Interviewer: The target is an antibiotic biosynthesis monooxygenase family protein from Variovorax, with this sequence: MIVEVAEFRVKAEDHAEFGKALATGVEKFLSRSRGYRSHRILGGIESLGRYLLVVQWESVEDHMHGFRGGPTFADWRAIISPFFVQPPKMEHFAISDES

The starting binder is a nanobody: QVQLQESGGGLVQAGGSLRLSCAASGRTFILGYIGWFRQAPGKEREFVAAIEWYDPFTYDADSVKGRFAISRDNAKNTVYLQMNSLKPEDTAVYYCAAQLSLSDYDSAEAYHYWGQGTQVTVSS

Computed backbone of the complex, before any changes:
Amino acid sequence: MIVEVAEFRVKAEDHAEFGKALATGVEKFLSRSRGYRSHRILGGIESLGRYLLVVQWESVEDHMHGFRGGPTFADWRAIISPFFVQPPKMEHFAISDES
Amino acid sequence: QVQLQESGGGLVQAGGSLRLSCAASGRTFILGYIGWFRQAPGKEREFVAAIEWYDPFTYDADSVKGRFAISRDNAKNTVYLQMNSLKPEDTAVYYCAAQLSLSDYDSAEAYHYWGQGTQVTVSS
């Protein structure tokens, strides 16, 4: 079990529309990928144009190879990438408080 | 683990061209960014170009924009740097580097896998 954290930057005036687009993309594509477990979408309070997508995956390989290298990744990007003002940032984390 | 091997360096006249290759091996299916950095004698290592492994987006340093182009061939696990209109100030050791994340594409500290480097020398 690992956690992906992706950061998106969009125009502040687009924050509500982007939040909906991100949720749609998760529902239609990301959540149906092998190894997906759960997600949260966090909208910035101090910066309306900042979003975090937090996704629990069974493995880094399921995210990077299965989803990003998979057949629906382009469809996912088509929904969300028109909003980007800069490239998304993304890292993976181990869950340190699980035993 | 990921291993990177550069090739294609050499001596070239100003105005000429070279193509560098970076062959990736190991667990390449988890790669985020692959990029090129360079270091001239007595200077700090500088960002040249980066590409996403699964997405067509590329990024170039201002100093090489319009002259260098990064590309990839996933079937060969290889990234290329096409260098055109070469200048003496492009003389450096060129390093291929990779990260498993999509962090700062232009920060060497974000890259954890590095090749050995290939020398490019541009004479006037």
């Amino acid at each position: 079990m690992i956690v992906e954290v992706a950061e998106f930057r969009v125009k502040a005036e687009d924050h509500a529309e982007f939040g909906k687009a991100l949720a749609t993309g998760v529902e239609k594509f990301l959540s149906r990928s092998r190894g997906y477990r759960s997600h949260r979408i966090l909208g910035g309070i101090e910066s309306l144009g900042r979003y975090l997508l937090v996704v629990q995956w069974e493995s880094v390989e399921d995210h990077m190879h299965g989803f990003r290298g998979g057949p629906t990744f382009a469809d996912w990007r088509a929904i969300i990438s028109p909003f980007f003002v800069q490239p998304p940032k993304m890292e993976h984390f181990a869950i340190s408080d699980e035993s | 683990q990921v291993q990177l091997q550069e090739s294609g360096g050499g001596l070239v006249q100003a105005g000429g061209s070279l193509r560098l290759s970076c062959a990736a091996s190991g667990r390449t299916f988890i790669l985020g960014y692959i990029g090129w950095f360079r270091q001239a004698p007595g200077k700090e290592r500088e960002f040249v170009a980066a590409i996403e492994w699964y997405d067509p987006f590329t990024y170039d340093a201002d100093s090489v924009k319009g002259r260098f182009a990064i590309s990839r061939d996933n079937a060969k696990n290889t990234v290329y740097l096409q260098m055109n209109s070469l200048k003496p100030e492009d003389t450096a050791v060129y390093y291929c580097a990779a990260q498993l994340s999509l962090s700062d594409y232009d920060s060497a500290e974000a890259y954890h896998y590095w090749g050995q480097g290939t020398q490019v020398t541009v004479s006037s």

Designer: Every structure and effect here is computed, from a model's assessment of the interface, and none is measured.

Interviewer: Numbering each chain sequentially, the first replacement is D104E in the binder's CDR3. Asp104 forms a salt bridge with the target's Lys89. What happens?

Designer: Predicted affinity is essentially unchanged. Glu104 makes the same salt bridge, so either length of acidic side chain seems able to reach the lysine. The starting design remains the reference.

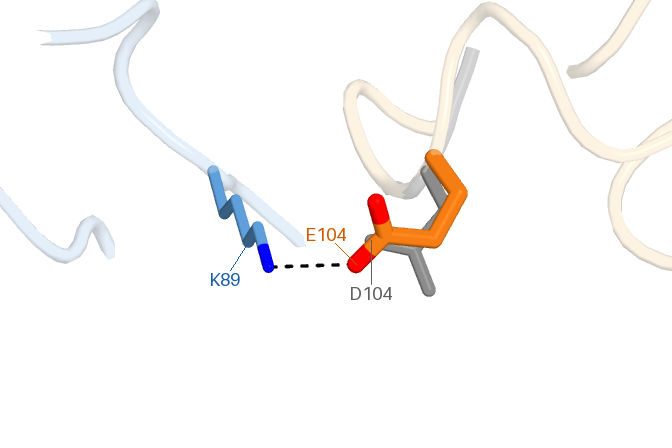
D104E beside the target's Lys89, with the old side chain in gray, the new one in orange and target residues in blue. These views use one predicted model apiece and draw its polar contacts as dashes; the text counts only contacts that most of the models share.

Interviewer: In CDR2, Asp55 has a salt bridge with the target's Arg77. What does D55Q do?

Designer: It brings a predicted gain and becomes the reference. Gln55 gives up the salt bridge, but hydrogen bonds to the backbone of the target's Arg68 and rests against Phe73. The binder's Leu102 also picks up contact with Arg68. A longer, neutral amide probably suits this spot because it can both donate a hydrogen bond and lie against a ring.

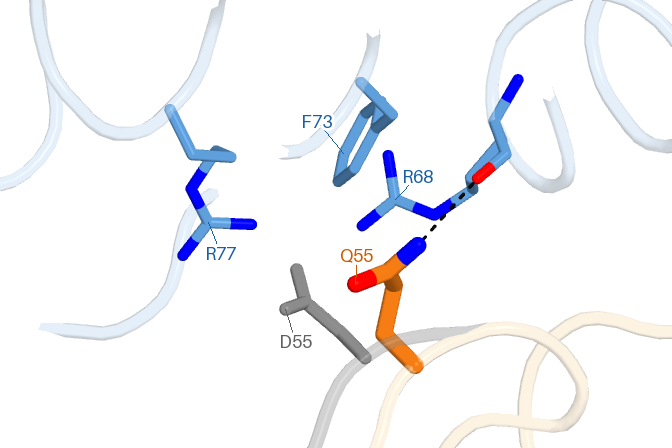
D55Q with the target's Arg68, Phe73 and Arg77.

Interviewer: Tyr59, also in CDR2, lies against the target's Pro87. How does Y59V fare?

Designer: The predicted effect is neutral, so the reference stays. Val59 has no lasting contact with the target, and the binder's Phe57 loses its contact with Arg77. Apparently neither interaction contributes much.

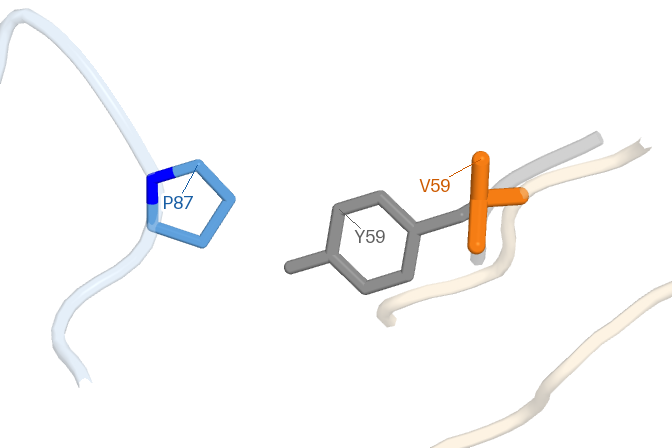
Y59V and the target's Pro87.

Interviewer: Leu102 in CDR3 packs against the target's Arg68 and Met90, and its backbone hydrogen bonds to the backbone of Met90. What about L102G?

Designer: That is a large predicted loss, and we keep leucine. Gly102 retains the backbone bond, but the side-chain packing is gone. Elsewhere, the binder's Glu52 gains a salt bridge with Arg77 and Asp104 packs against Lys89, without making up the difference. The leucine likely supplies important nonpolar contact, and glycine may also make the loop floppier.

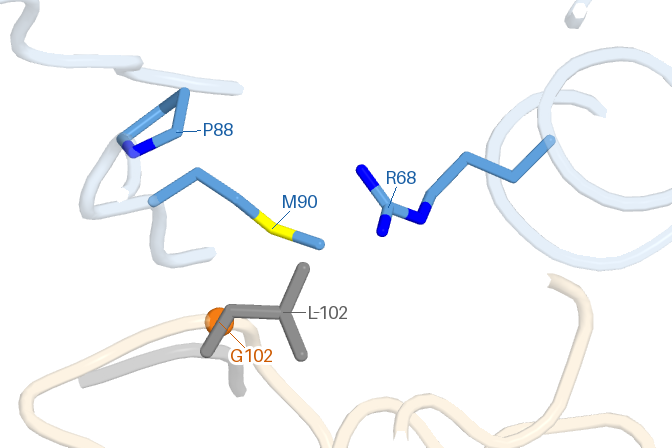
L102G with the target's Arg68, Pro88 and Met90.

Interviewer: Y59T puts threonine in place of the tyrosine that touches the target's Pro87. What is the result?

Designer: The modelled interaction is about as strong as before, and Tyr59 stays. Thr59 makes no consistent target contact. The binder's Ile30 gains contact with Glu61, while Tyr54 loses its packing on Arg68 and Phe57 its packing on Arg77. Together with valine, this suggests that position 59 can do without a ring.

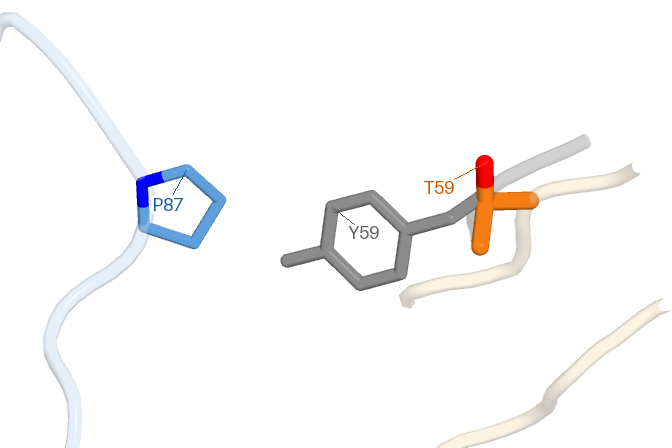
Y59T and the target's Pro87.

Interviewer: Leu100 in CDR3 only grazes the target's Met64 and His92. What does L100R change?

Designer: Predicted affinity is much lower, so the variant is dropped. Arg100 finds no stable partner on the target, while the binder's Tyr59 comes away from Pro87 and Leu102 from Arg68. The leucine's own faint contacts hardly explain so large an effect. It may support the shape of CDR3 in a way that a long, charged side chain cannot.

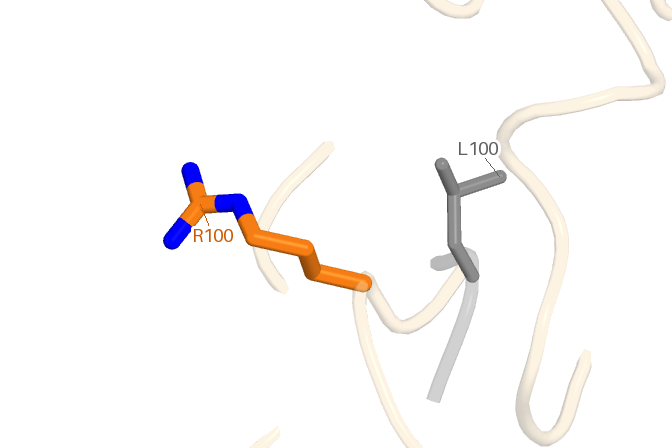
L100R, with no target residue near enough to be drawn.

Interviewer: Tyr54 in CDR2 lies across the target's Met64, His65, Arg68 and Gly69. How does Y54R compare?

Designer: The modelled interaction gets weaker, and the tyrosine is retained. Arg54 hydrogen bonds to His65 and still touches Gly69, but no longer packs against Met64 or Arg68. A broad ring probably covers this helical surface better, and a positive charge may be unwelcome so close to the target's Arg68.

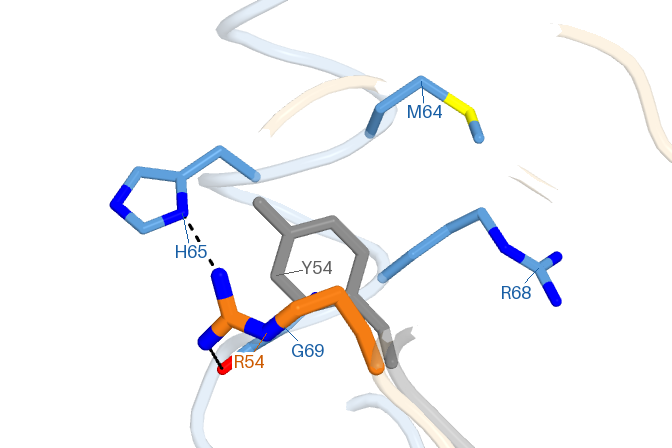
Y54R with the target's Met64, His65, Arg68 and Gly69.

Interviewer: In CDR1, Gly32 makes only marginal contact with the target's Met64. What comes of G32P?

Designer: The predicted effect is strongly negative, so glycine stays. Pro32 does pack against Met64, but the binder's Phe57 loses contact with Arg77 and Tyr59 with Pro87. Proline's restricted backbone may distort the loop or shift how the nanobody sits, outweighing the local contact.

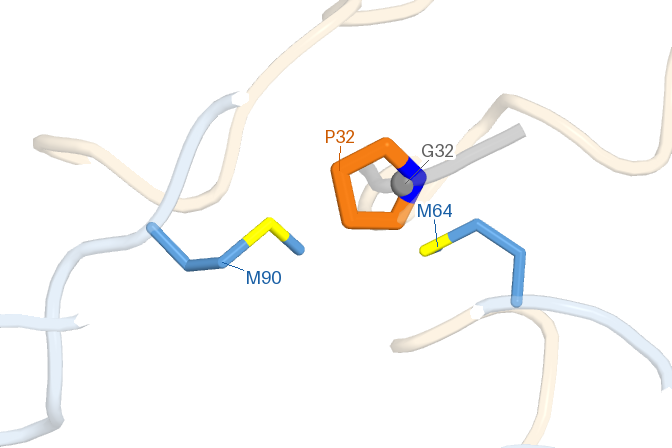
G32P with the target's Met64 and Met90.

Interviewer: Gln55 hydrogen bonds to the backbone of the target's Arg68 and touches Phe73. What happens with Q55L?

Designer: Predicted affinity falls sharply, and the reference keeps glutamine. Leu55 packs against Phe73 and Arg77 but cannot make the side-chain hydrogen bond, and the binder's Tyr54 loses contact with Met64. Both aspartate and glutamine make a polar interaction from here, so nonpolar packing alone seems insufficient.

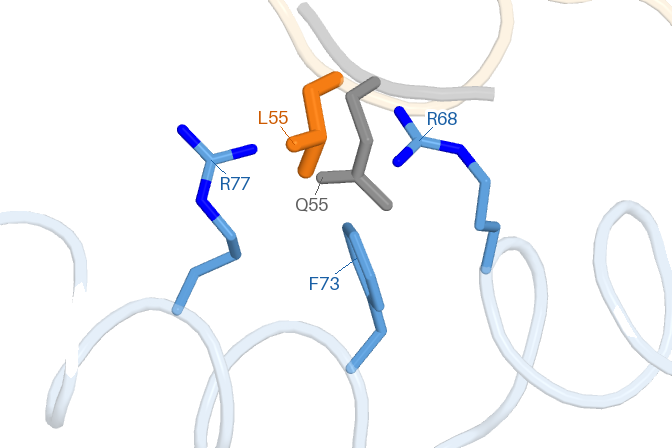
Q55L with the target's Arg68, Phe73 and Arg77.

Interviewer: Ala110 in CDR3 has no persistent contact with the target. What does A110E do?

Designer: There is no appreciable predicted change, and it isn't carried forward. Glu110 doesn't engage the target either, so the added charge presumably just sits in solvent.

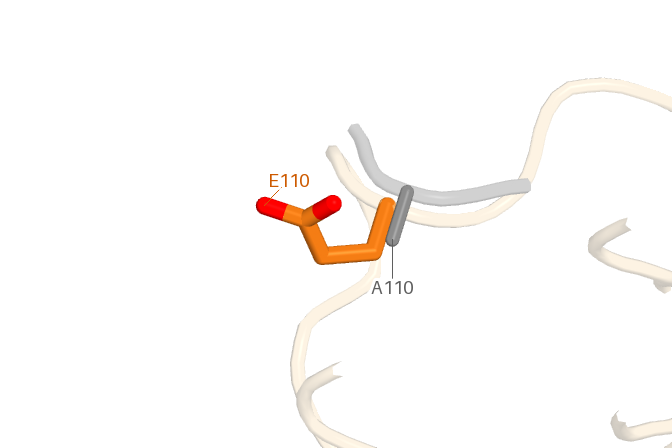
A110E, with no target residue close enough to be shown.

Interviewer: Ser101 in CDR3 rests against the target's Glu91. What about S101R?

Designer: Predicted affinity is higher, and this becomes the reference, with D55Q still in place. Arg101 keeps the packing against Glu91 and adds a salt bridge to it. The likely benefit is a positive charge placed where an acidic partner is already within reach, something the arginines at positions 54 and 100 lack.

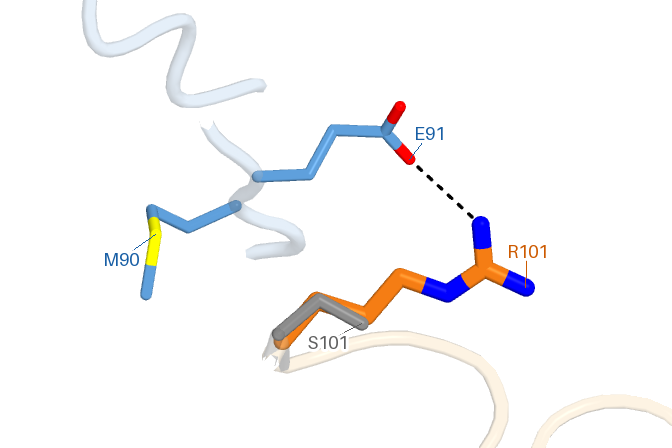
S101R with the target's Met90 and Glu91.

Interviewer: On that reference, G32V replaces the glycine that brushes the target's Met64. How does it do?

Designer: It gives a predicted loss and is set aside. Val32 only skims Met64 and Met90. The binder's Glu52 gains a salt bridge with Arg77 and Leu102 gains contact with Pro88 and Lys89, while Tyr59 leaves Pro87. Added bulk here may nudge the surrounding loops while offering little packing of its own.

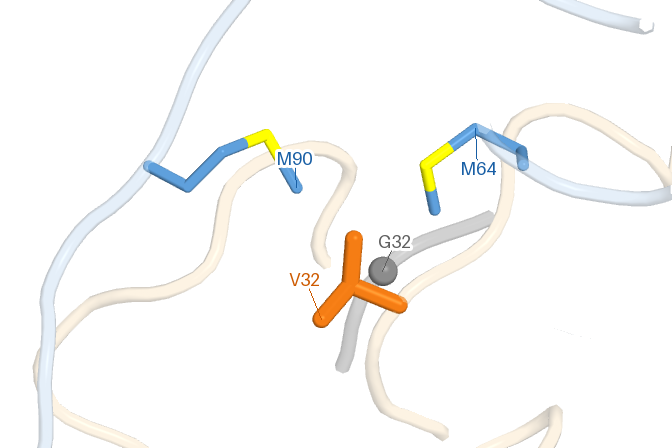
G32V with the target's Met64 and Met90.

Interviewer: Ile30 in CDR1 sits against the target's Val60. What is the effect of I30V?

Designer: Predicted affinity holds level, and isoleucine remains. Val30 touches both Val60 and Glu61, so the slightly smaller branched side chain appears to serve equally well.

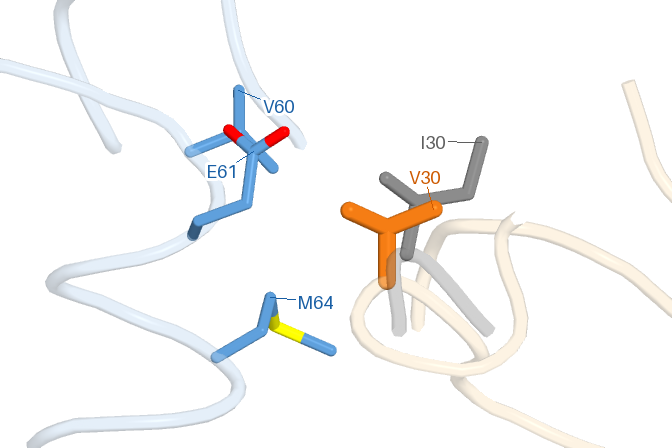
I30V with the target's Val60, Glu61 and Met64.

Interviewer: Its neighbour Phe29 packs against the target's Glu61. What happens with F29K?

Designer: The modelled interaction gets stronger, making this the new reference. Lys29 packs against the target's His65. A salt bridge to Glu61 does appear, but it comes from the binder's Arg27, rather than from the new lysine. Removing the bulky ring may give that arginine access to the glutamate.

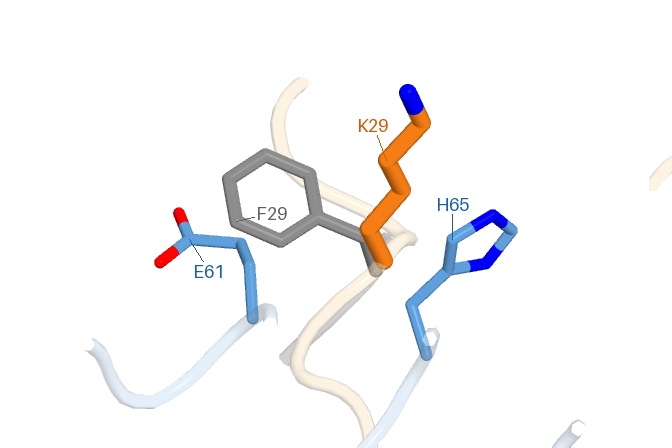
F29K with the target's Glu61 and His65.

Interviewer: With Lys29 in place, Gly32 still just brushes the target's Met64. What does G32V do in this setting?

Designer: This time the predicted effect is neutral, and we stay with glycine. Val32 now packs against Met64, while the binder's Lys29 gains contact with Glu61 and Leu102 with Pro88. Against that, Tyr59 loses Pro87, and Asp104 loses its salt bridge with Lys89. Better local packing may offset the disturbance, so the cost of valine seems to depend on the rest of CDR1.

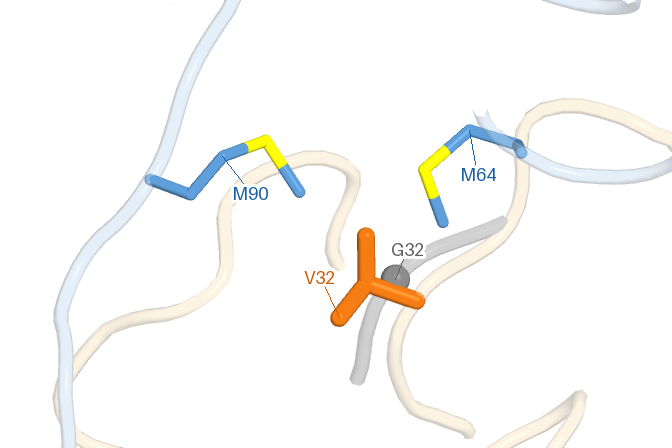
G32V in the Lys29 reference, with the target's Met64 and Met90.

Interviewer: Lys29 lies against the target's His65. How does K29S compare?

Designer: Predicted affinity is about the same, so lysine is kept. Ser29 makes only glancing contact with the target's Glu61, Met64 and His65, and the binder's Leu102 loses contact with Arg68. Since a small, neutral residue does as well, the earlier gain probably owes more to removing phenylalanine than to adding lysine's charge.

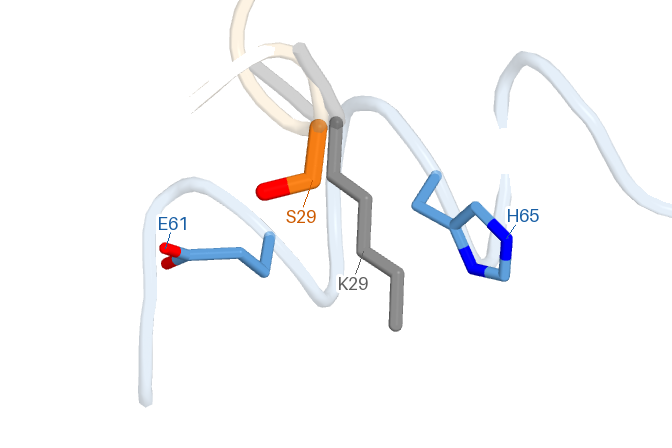
K29S with the target's Glu61 and His65.

Interviewer: Which design is best overall?

Designer: The one carrying F29K, D55Q and S101R. Its predicted affinity is much higher than that of the starting design, and its interface is modelled with confidence, though whether it really binds is unknown.

Its sequence is: QVQLQESGGGLVQAGGSLRLSCAASGRTKILGYIGWFRQAPGKEREFVAAIEWYQPFTYDADSVKGRFAISRDNAKNTVYLQMNSLKPEDTAVYYCAAQLRLSDYDSAEAYHYWGQGTQVTVSS

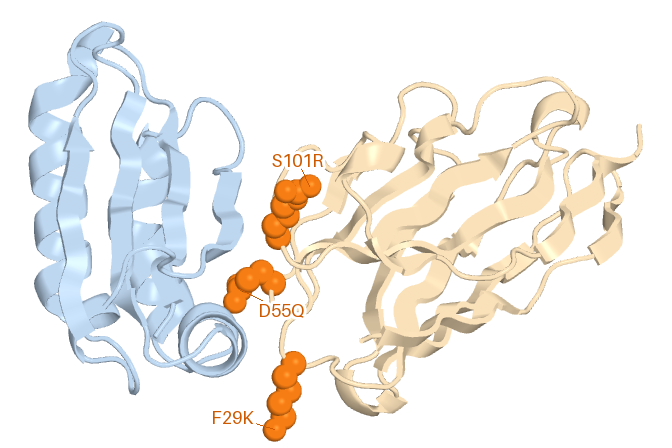
The whole final complex, with the target in pale blue, the binder in pale orange and the side chains that differ from the start as orange spheres.

Interviewer: So what does this target want from a binder?

Designer: The predictions favor a binder that covers its helical surface and also engages the strand from Lys89 to His92. On the strand side, that means a nonpolar side chain such as leucine at binder position 102, packing against Met90 and the helical Arg68 while its backbone pairs with Met90. Beside it, arginine at 101 complements the target's Glu91. Either acidic residue at 104 can pair with Lys89.

On the helical side, they favor an aromatic ring at binder position 54, spanning Met64, His65, Arg68 and Gly69, and glutamine at 55, bonding to the Arg68 backbone. In CDR1, lysine or serine is preferred to phenylalanine at 29, probably because that lets Arg27 reach the target's Glu61, and isoleucine or valine at 30 covers Val60. The binder's Glu52 also pairs with Arg68 and Phe57 touches Arg77, though no variant tests either directly. Positions 59 and 110 tolerate the replacements tried but gain nothing from them.

The predictions argue against stripping the side chain from 102, putting leucine at 55, or placing arginine at 54 or 100, where it finds no acidic partner. They also favor keeping Leu100 and Gly32, although both hardly touch the target: at 32, proline is very costly and valine is neutral at best.